# A helical minibinder on the strands of a phage structural protein

A protein surface made mostly of β-strands poses a mixed chemical problem when nonpolar side chains lie among long, charged ones. The nonpolar groups are best shielded from water, while the charges need either water or a polar partner, and a binder has to accommodate both from a fairly rigid backbone. The site studied here, on a phage structural protein from Bacillaceae, was of this kind.

Target sequence: MGVRVYDLADVISRIDGNVITGYADGTAIEVQKLEDNFTSKATADGGTVVSENNDNRGLITLTLDQTSPSIAVLNRLANSKRMYPARVIDTSSRKQKAGGSKARVRKPADASWGRESGDQTFEIEVFDFKME

The starting binder was a 67-residue minibinder with two helices joined by a loop: SFSNFSKAELKEMIEEAEKIIDKLMEKMKKLIKNPNRAENSKEIDKIDDELWELLDELSELKKALAQ

The two are predicted to dock like this:
């Protein structure tokens, strides 16, 4: 399963229309498809059987600085029961995109009590994932 | 579907799409500096939708060219 990591200077991430800002220092936006496109099995006669996997789920992982204003937005979305768009656009010469129209933030950020937690990581599951 | 176009036509369509995408990306980079202003928020939504569709089209054009 491949993971695509972006240089933050060239990447725009929008979740439910909200531009995400306040990324942690040295943090990447990571995207990946959750399942392989197919499975394969060798047959006794030396051939191969290929089975297509139609599970198009993907994952967008964002790591934000603890002061990011986007934390409150993502926490609110984590508590929502609706699906919303999640899109990552690479504005470099690569001109790539990842994401989809039906996504949910998996859970709110972990709380930290009495110590510095620093960075807050959010996982956004995308149910109609495309990575182009 | 782009299966009806010649390789030369596909290359031209790719070049045109890339020019449009470059312009939209430069606009977007400026707008996202103040993403919560109402005028910018509407334009960001519009450009994001345009970019999403154009990037999808560019991918399909490149696939057709490679066939």
């Amino acid at each position: 399963m491949g993971v695509r990591v972006y240089d933050l200077a060239d990447v725009i991430s929008r979740i439910d229309g909200n531009v995400i800002t306040g990324y942690a220092d040295g943090t990447a936006i990571e995207v990946q498809k959750l399942e392989d496109n197919f499975t394969s099995k060798a047959t006794a006669d030396g051939g191969t059987v290929v089975s297509e996997n139609n599970d198009n789920r993907g994952l967008i992982t964002l790591t934000l600085d603890q002061t990011s204003p986007s934390i409150a937005v993502l926490n609110r979305l984590a508590n929502s029961k609706r699906m919303y768009p999640a899109r990552v656009i690479d504005t470099s010469s690569r001109k790539q995109k990842a994401g989809g129209s039906k996504a949910r933030v998996r859970k709110p950020a972990d709380a930290s009590w009495g110590r510095e937690s620093g960075d807050q990581t959010f996982e956004i599951e995308v149910f109609d994932f495309k990575m182009e | 579907s782009f299966s009806n176009f010649s390789k030369a036509e596909l290359k031209e369509m790719i070049e045109e799409a890339e020019k449009i995408i470059d312009k939209l990306m430069e606009k977007m980079k400026k707008l996202i500096k103040n993403p919560n202003r109402a005028e910018n928020s509407k334009e960001i939504d519009k450009i994001d939708d345009e970019l999403w569709e154009l990037l999808d089209e560019l991918s399909e054009l490149k696939k057709a060219l490679a066939q």

Every gain, loss and neutral effect described here is a computational estimate, as is every structure.

In the starting model, the binder's first helix ran past the target's K95, T91, I12 and V19. Its second helix lay across the target's R14, R87, I89 and K97 and reached E132. Each round made one swap in the working design, the best design up to that point, and was judged against it.

## 1. I32L

Replacing I32, late in the binder's first helix, with leucine gave a poorer predicted binder. The isoleucine had rested against both I12 and V19 of the target, whereas leucine kept only V19. The binder's K29 also lost touch with the target's T91.

The two side chains are isomers of similar hydrophobicity, so the difference probably lay in shape: leucine branches one carbon farther from the backbone. The starting sequence remained the working design.

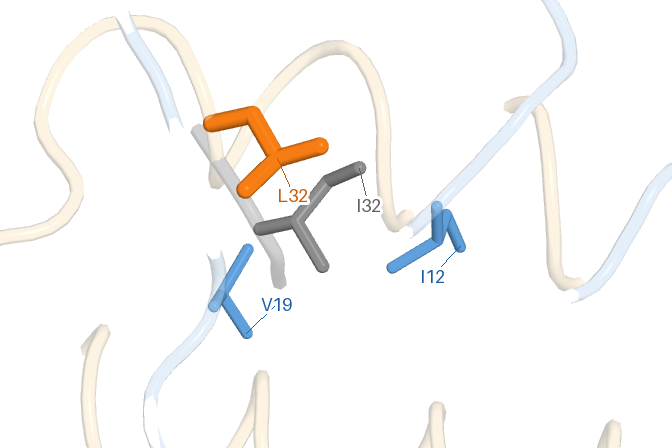
The I32L swap near the target's I12 and V19, with the old side chain in gray, the new one in orange and target residues in blue. Each close-up shows one of several predicted models, with close polar atoms joined by dashes; the discussion ignores those that don't recur across predictions.

## 2. W52M

With methionine in place of W52, in the middle of the second helix, the design ranked far lower. The tryptophan had covered the target's R87, K97, A98 and G99. Methionine still met R87 and K97 and picked up I89, but it left A98 and G99. Farther along the helix, the binder's D56 and S59 no longer lay snugly against the target's K97 and E132, respectively.

Alanine and glycine leave a strand's backbone exposed, and a broad indole ring can lie flat on such a surface. A narrow, flexible chain was presumably a poor substitute. W52 was kept.

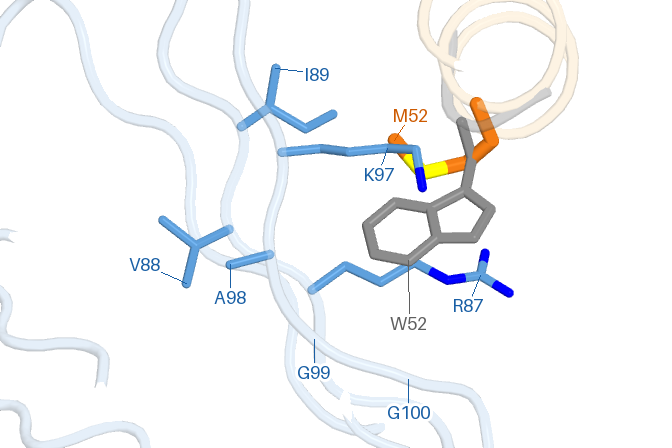
W52M with nearby target residues, including R87, I89, K97, A98 and G99.

## 3. I21E

The first-helix swap I21E lowered the ranking. Isoleucine had leaned on the target's K95, and the glutamate instead formed a salt bridge with the target's K97. Contacts shifted along the helix as well. The binder's E18 left K95, its M28 moved from the target's I12 to T91, and its I32 exchanged V19 for D10 and V11.

An exposed salt bridge often yields little, because both charges are already well hydrated. Here it apparently failed to repay the lost nonpolar contact and the rearrangement, and the swap was dropped.

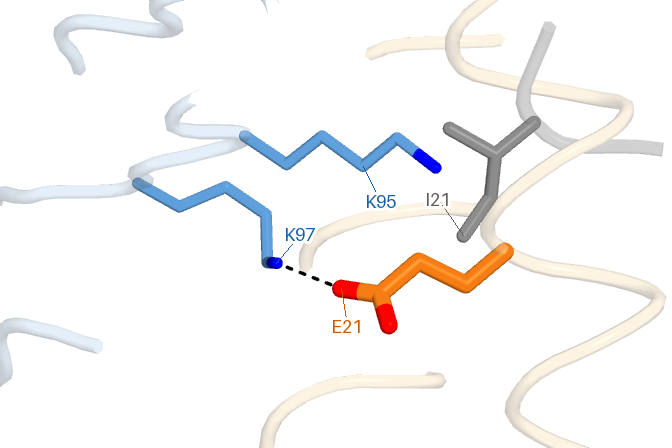
I21E beside the target's K95 and K97.

## 4. L51A

Shortening L51 of the second helix to alanine produced a poorer predicted binder. Leucine had sat against the target's I89, which the methyl group of alanine only grazed. The binder's D56 also lost its close fit against the target's K97.

Alanine suits a helix well, so the likelier cost was the missing nonpolar bulk beside I89. The leucine stayed.

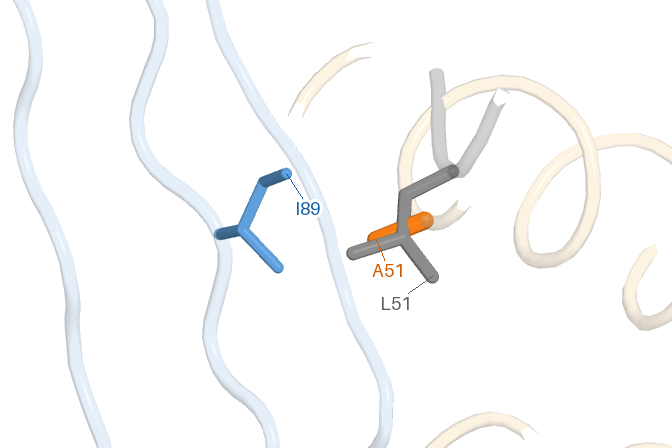
L51A next to the target's I89.

## 5. D48F

Exchanging D48 in the second helix for phenylalanine made a better predicted binder. The aspartate had formed salt bridges with the target's R14 and R87. The phenylalanine lay against both arginines and also reached the target's I12 and I89. Elsewhere, the binder's I21 gained contact with the target's T91, and its M25 with D10 and I12, while K29, I32 and I44 of the binder loosened from T91, V19 and R14, respectively.

An acid looks like the natural partner for two arginines, but arginine also offers a hydrocarbon stem and a flat guanidinium group that can associate with an aromatic ring. Phenylalanine plausibly used these surfaces while covering the neighboring isoleucines. D48F entered the working design.

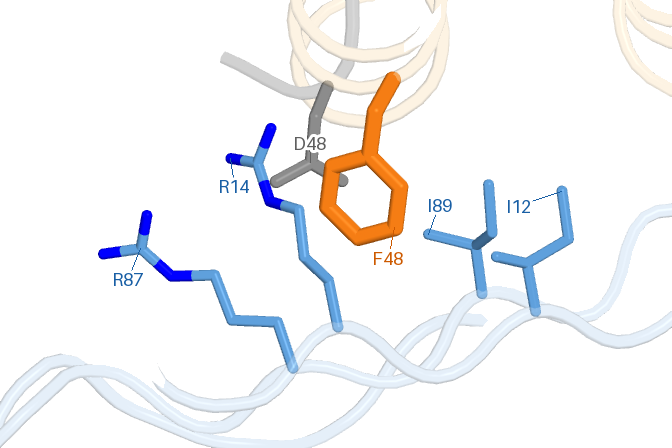
D48F among the target's I12, R14, R87 and I89.

## 6. F48L

When the new F48 was changed to leucine, the design ranked far lower. Leucine retained the target's I12 and R14 but did not reach R87 or I89. Contacts from the binder's I21 to the target's T91, and from its L55 to Q96, also disappeared.

Hydrophobicity alone was evidently not enough. The smaller side chain seemed able to cover only one side of the patch that the ring had spanned, and phenylalanine was retained.

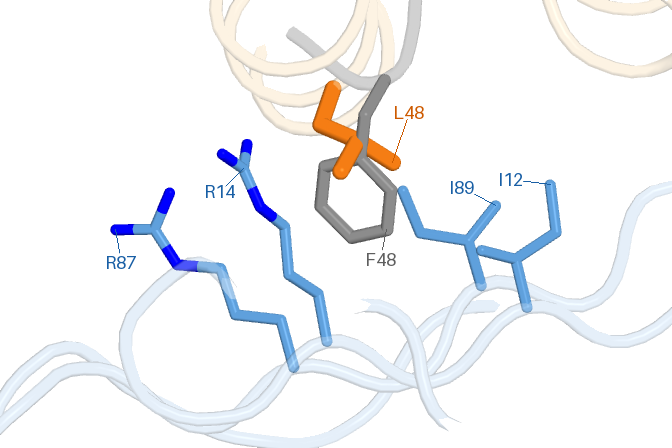
F48L shown with the target's I12, R14, R87 and I89.

## 7. F48Q

Glutamine at the same position, F48Q, gave a much poorer predicted binder. It touched the target's R14 and I89 but gave up I12 and R87. The binder's M25 moved from the target's D10 and I12 to K95, and its I21 left T91. New contacts appeared too, including a salt bridge between the binder's D56 and the target's K130, without making up the loss.

A polar amide beside an isoleucine sheds water and gets little in return, which may have added to the cost of incomplete coverage. The working design was unchanged.

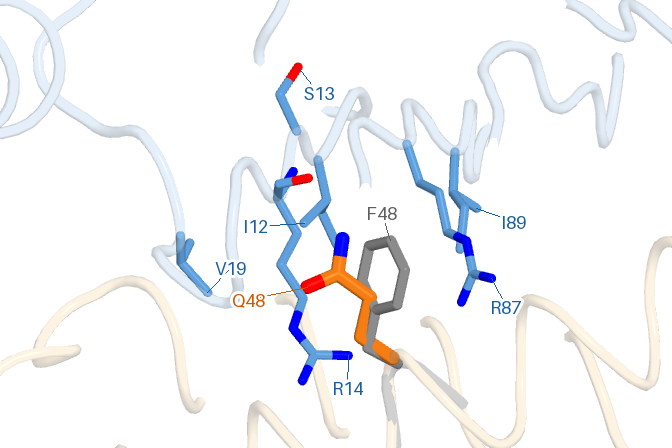
F48Q and its target surroundings, including I12, R14, R87 and I89.

## 8. K46R

The second-helix swap K46R left the ranking about where it was. Neither lysine nor arginine made a lasting contact with the target, and the only loss elsewhere was between the binder's L55 and the target's Q96.

A neutral result was reasonable for a change that preserved the charge and lay outside the interface. It was not carried forward.

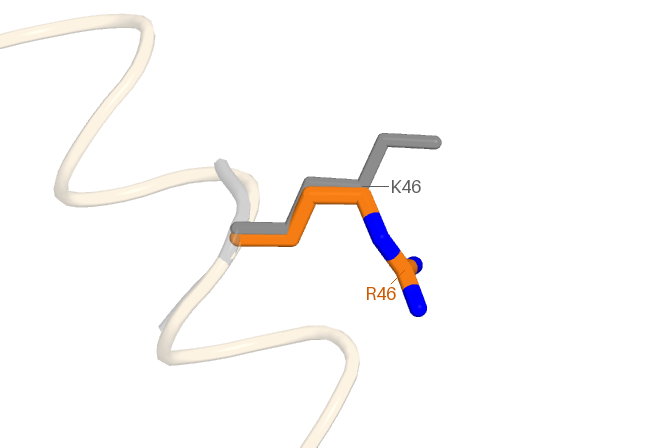
K46R, with no target residue close enough to be drawn.

## 9. E18D

Trimming E18 in the first helix to aspartate made no appreciable difference to predicted binding. Glutamate had rested against the target's K95, and the shorter acid only brushed it. The binder's L55 again lost the target's Q96.

The contact from E18 therefore seemed peripheral, perhaps because the binder's D22 had been the salt-bridge partner of K95 in the starting model. Glutamate was kept.

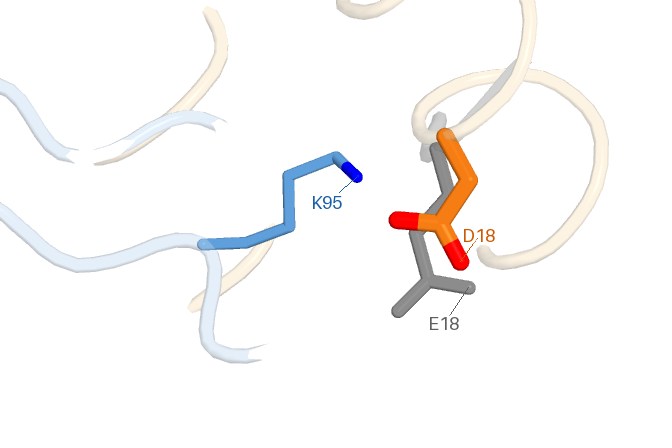
E18D near the target's K95.

## 10. F48M

The design ranked lower with methionine in place of F48. Methionine preserved the contacts with the target's I12, R14 and I89 but missed R87. The binder's neighboring D49 switched its salt bridge from R14 to R87.

The penalty was smaller than with leucine or glutamine, consistent with a long, pliable nonpolar chain reproducing more of the ring's coverage. It still offered no aromatic face to the arginines, and F48 remained.

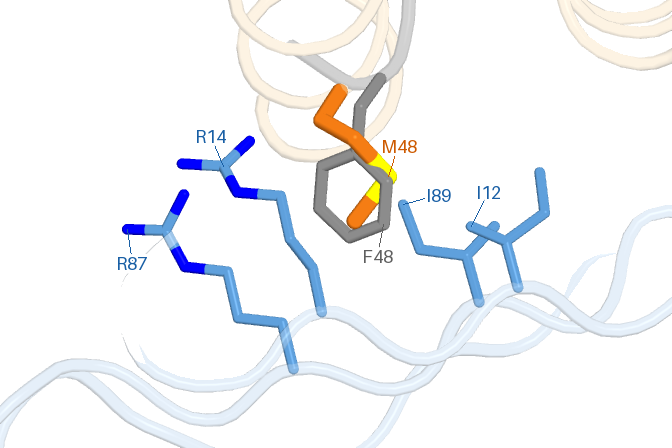
F48M in relation to the target's I12, R14, R87 and I89.

## 11. I32M

Methionine in place of I32, in the first helix, raised the ranking. In the working design that carried F48, the isoleucine had only skimmed the target's V19, whereas methionine settled against both I12 and V19. The binder's K29 regained the target's T91 and hydrogen-bonded to its backbone. The binder's M25 returned to K95 from D10 and I12, and its I21 left T91.

A longer, unbranched side chain probably bridged the two nonpolar residues more easily. This agreed with round 1, where leucine missed I12, although that comparison was made before F48 was present. I32M joined D48F in the working design.

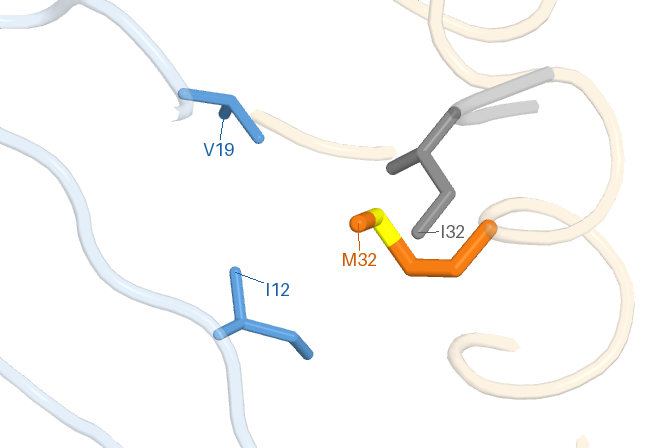
I32M alongside the target's I12 and V19.

## 12. S59G

Changing S59, late in the second helix, to glycine gave an essentially equivalent predicted binder. Serine had hydrogen-bonded to the target's E132, which glycine scarcely met. The binder's E60 also came close to the like charge of E132.

The lost hydrogen bond and the possible repulsion might both have been expected to hurt. Water may have softened these effects at the edge of the site, but the contacts alone did not explain the tolerance. Serine stayed.

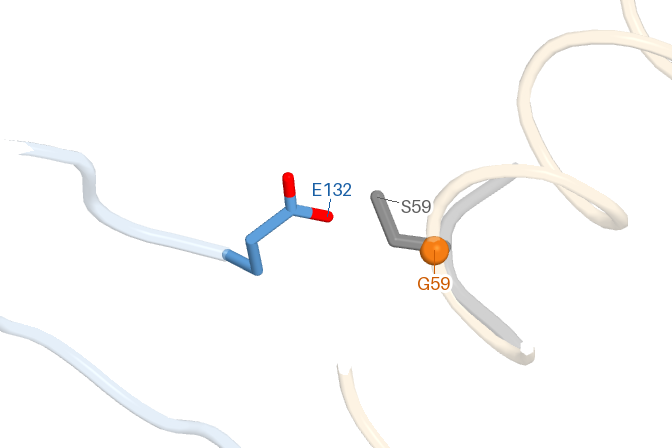
S59G beside the target's E132.

## 13. N36H

N36H, in the loop between the binder's helices, ranked about level with the working design. Asparagine had made only glancing contact with the target's T21, while histidine formed a hydrogen bond to it.

A hydrogen bond between exposed groups largely replaces bonds to water, which could account for the lack of benefit. The swap was not adopted.

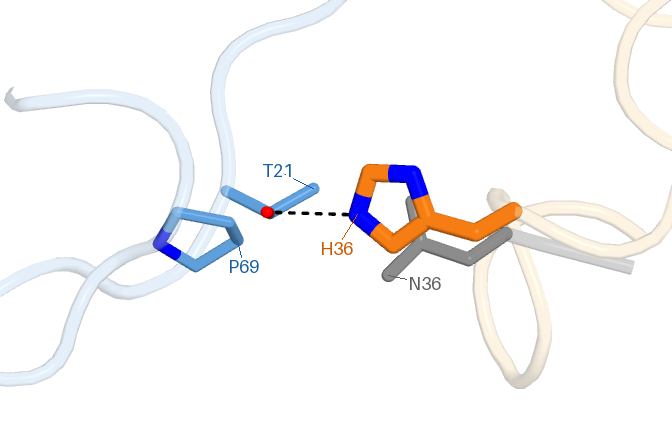
N36H with the target's T21 and P69.

## 14. F5Y

Predicted binding was much the same after F5Y, in the loop at the binder's N-terminus. Neither ring engaged the target steadily, so the added hydroxyl had no evident partner there. The working design kept its phenylalanine.

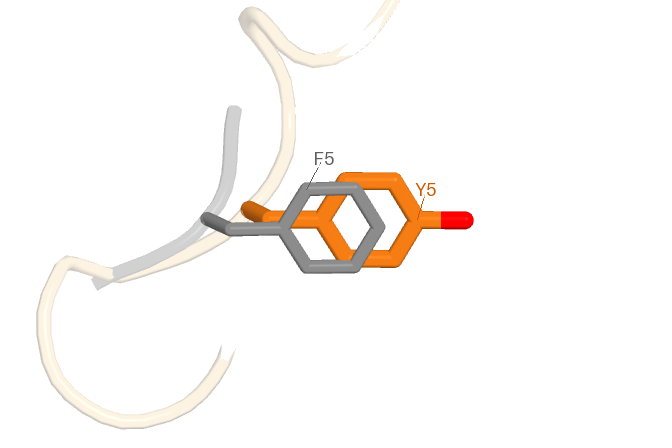
F5Y, which has no target residue near enough to appear.

## 15. F48I

Substituting isoleucine for F48 sent the design far down the ranking. Isoleucine touched the target's I12, R14 and I89 but not R87. The binder's L51 gained contact with I89, while its K29 lost the hydrogen bond to the T91 backbone and its P35 left the target's T21.

Methionine had met the same target residues at a smaller cost, though in a design that still had I32, so those contacts did not explain the size of the drop. Isoleucine's short, β-branched shape may have fitted less well and disturbed the seating of the first helix. F48 was retained.

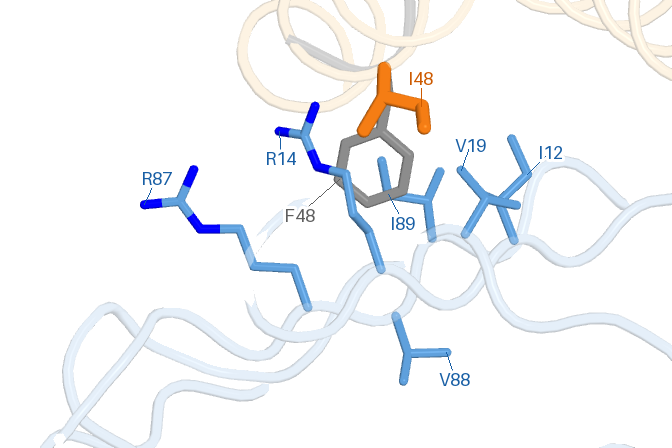
F48I amid target residues that include I12, R14, R87 and I89.

## 16. N36I

Isoleucine in place of the loop residue N36 yielded a poorer predicted binder. The faint contact between asparagine and the target's T21 vanished, and isoleucine found no steady partner.

So small a change in contacts hardly explained the result. Since histidine had been tolerated, the loop may have preferred a polar residue or disfavored β-branching. Asparagine stayed.

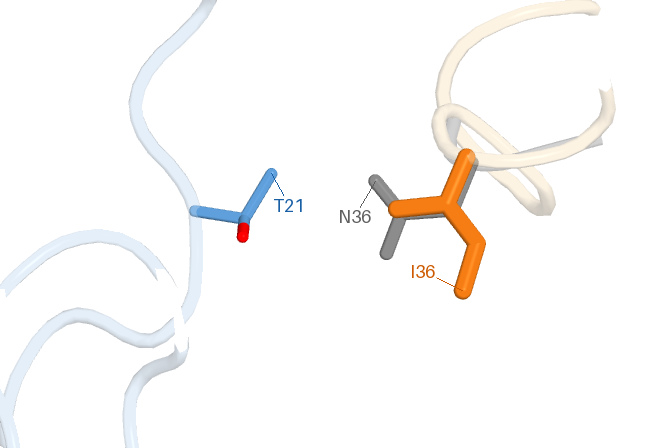
N36I near the target's T21.

## The resulting design

The best design overall carried D48F and I32M. It ranked far higher than the starting binder, and its interface was predicted with confidence.

Final sequence: SFSNFSKAELKEMIEEAEKIIDKLMEKMKKLMKNPNRAENSKEIDKIFDELWELLDELSELKKALAQ

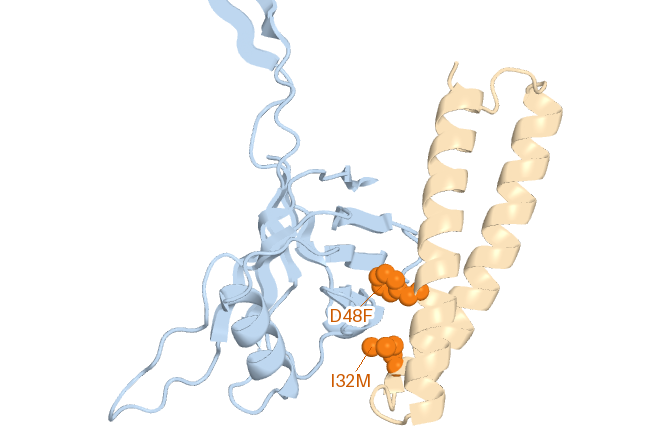
The whole final complex, with the target in pale blue, the binder in pale orange and the side chains that differ from the start as orange spheres.

## What this target wants from a binder

Above all, the predictions favored two aromatic residues one turn apart on the binder's second helix. Phenylalanine at 48 spanned the target's I12, R14, R87 and I89, and tryptophan at 52 continued across R87, I89, K97, A98 and G99. Every alternative tried at either position ranked lower.

Around these rings, the models favored nonpolar side chains with enough reach: methionine at binder position 32 for the target's I12 and V19, isoleucine at 21 against K95, and leucine rather than alanine at 51, as tested before F48 arrived. The binder's D22, D45, D49 and D56 supplied salt bridges to the target's lysines and R14, and its K29 bonded to the T91 backbone, but none of these was tested by a swap. Binder positions 5, 18, 46 and 59 tolerated the changes tried, and position 36 accepted histidine but not isoleucine.

The predictions argued against replacing either ring with an aliphatic chain, putting a polar residue at 48, or trading nonpolar contact for a salt bridge. At this site, they favored covering the target's arginines and lysines together with their nonpolar neighbors over simply matching each charge with an acid.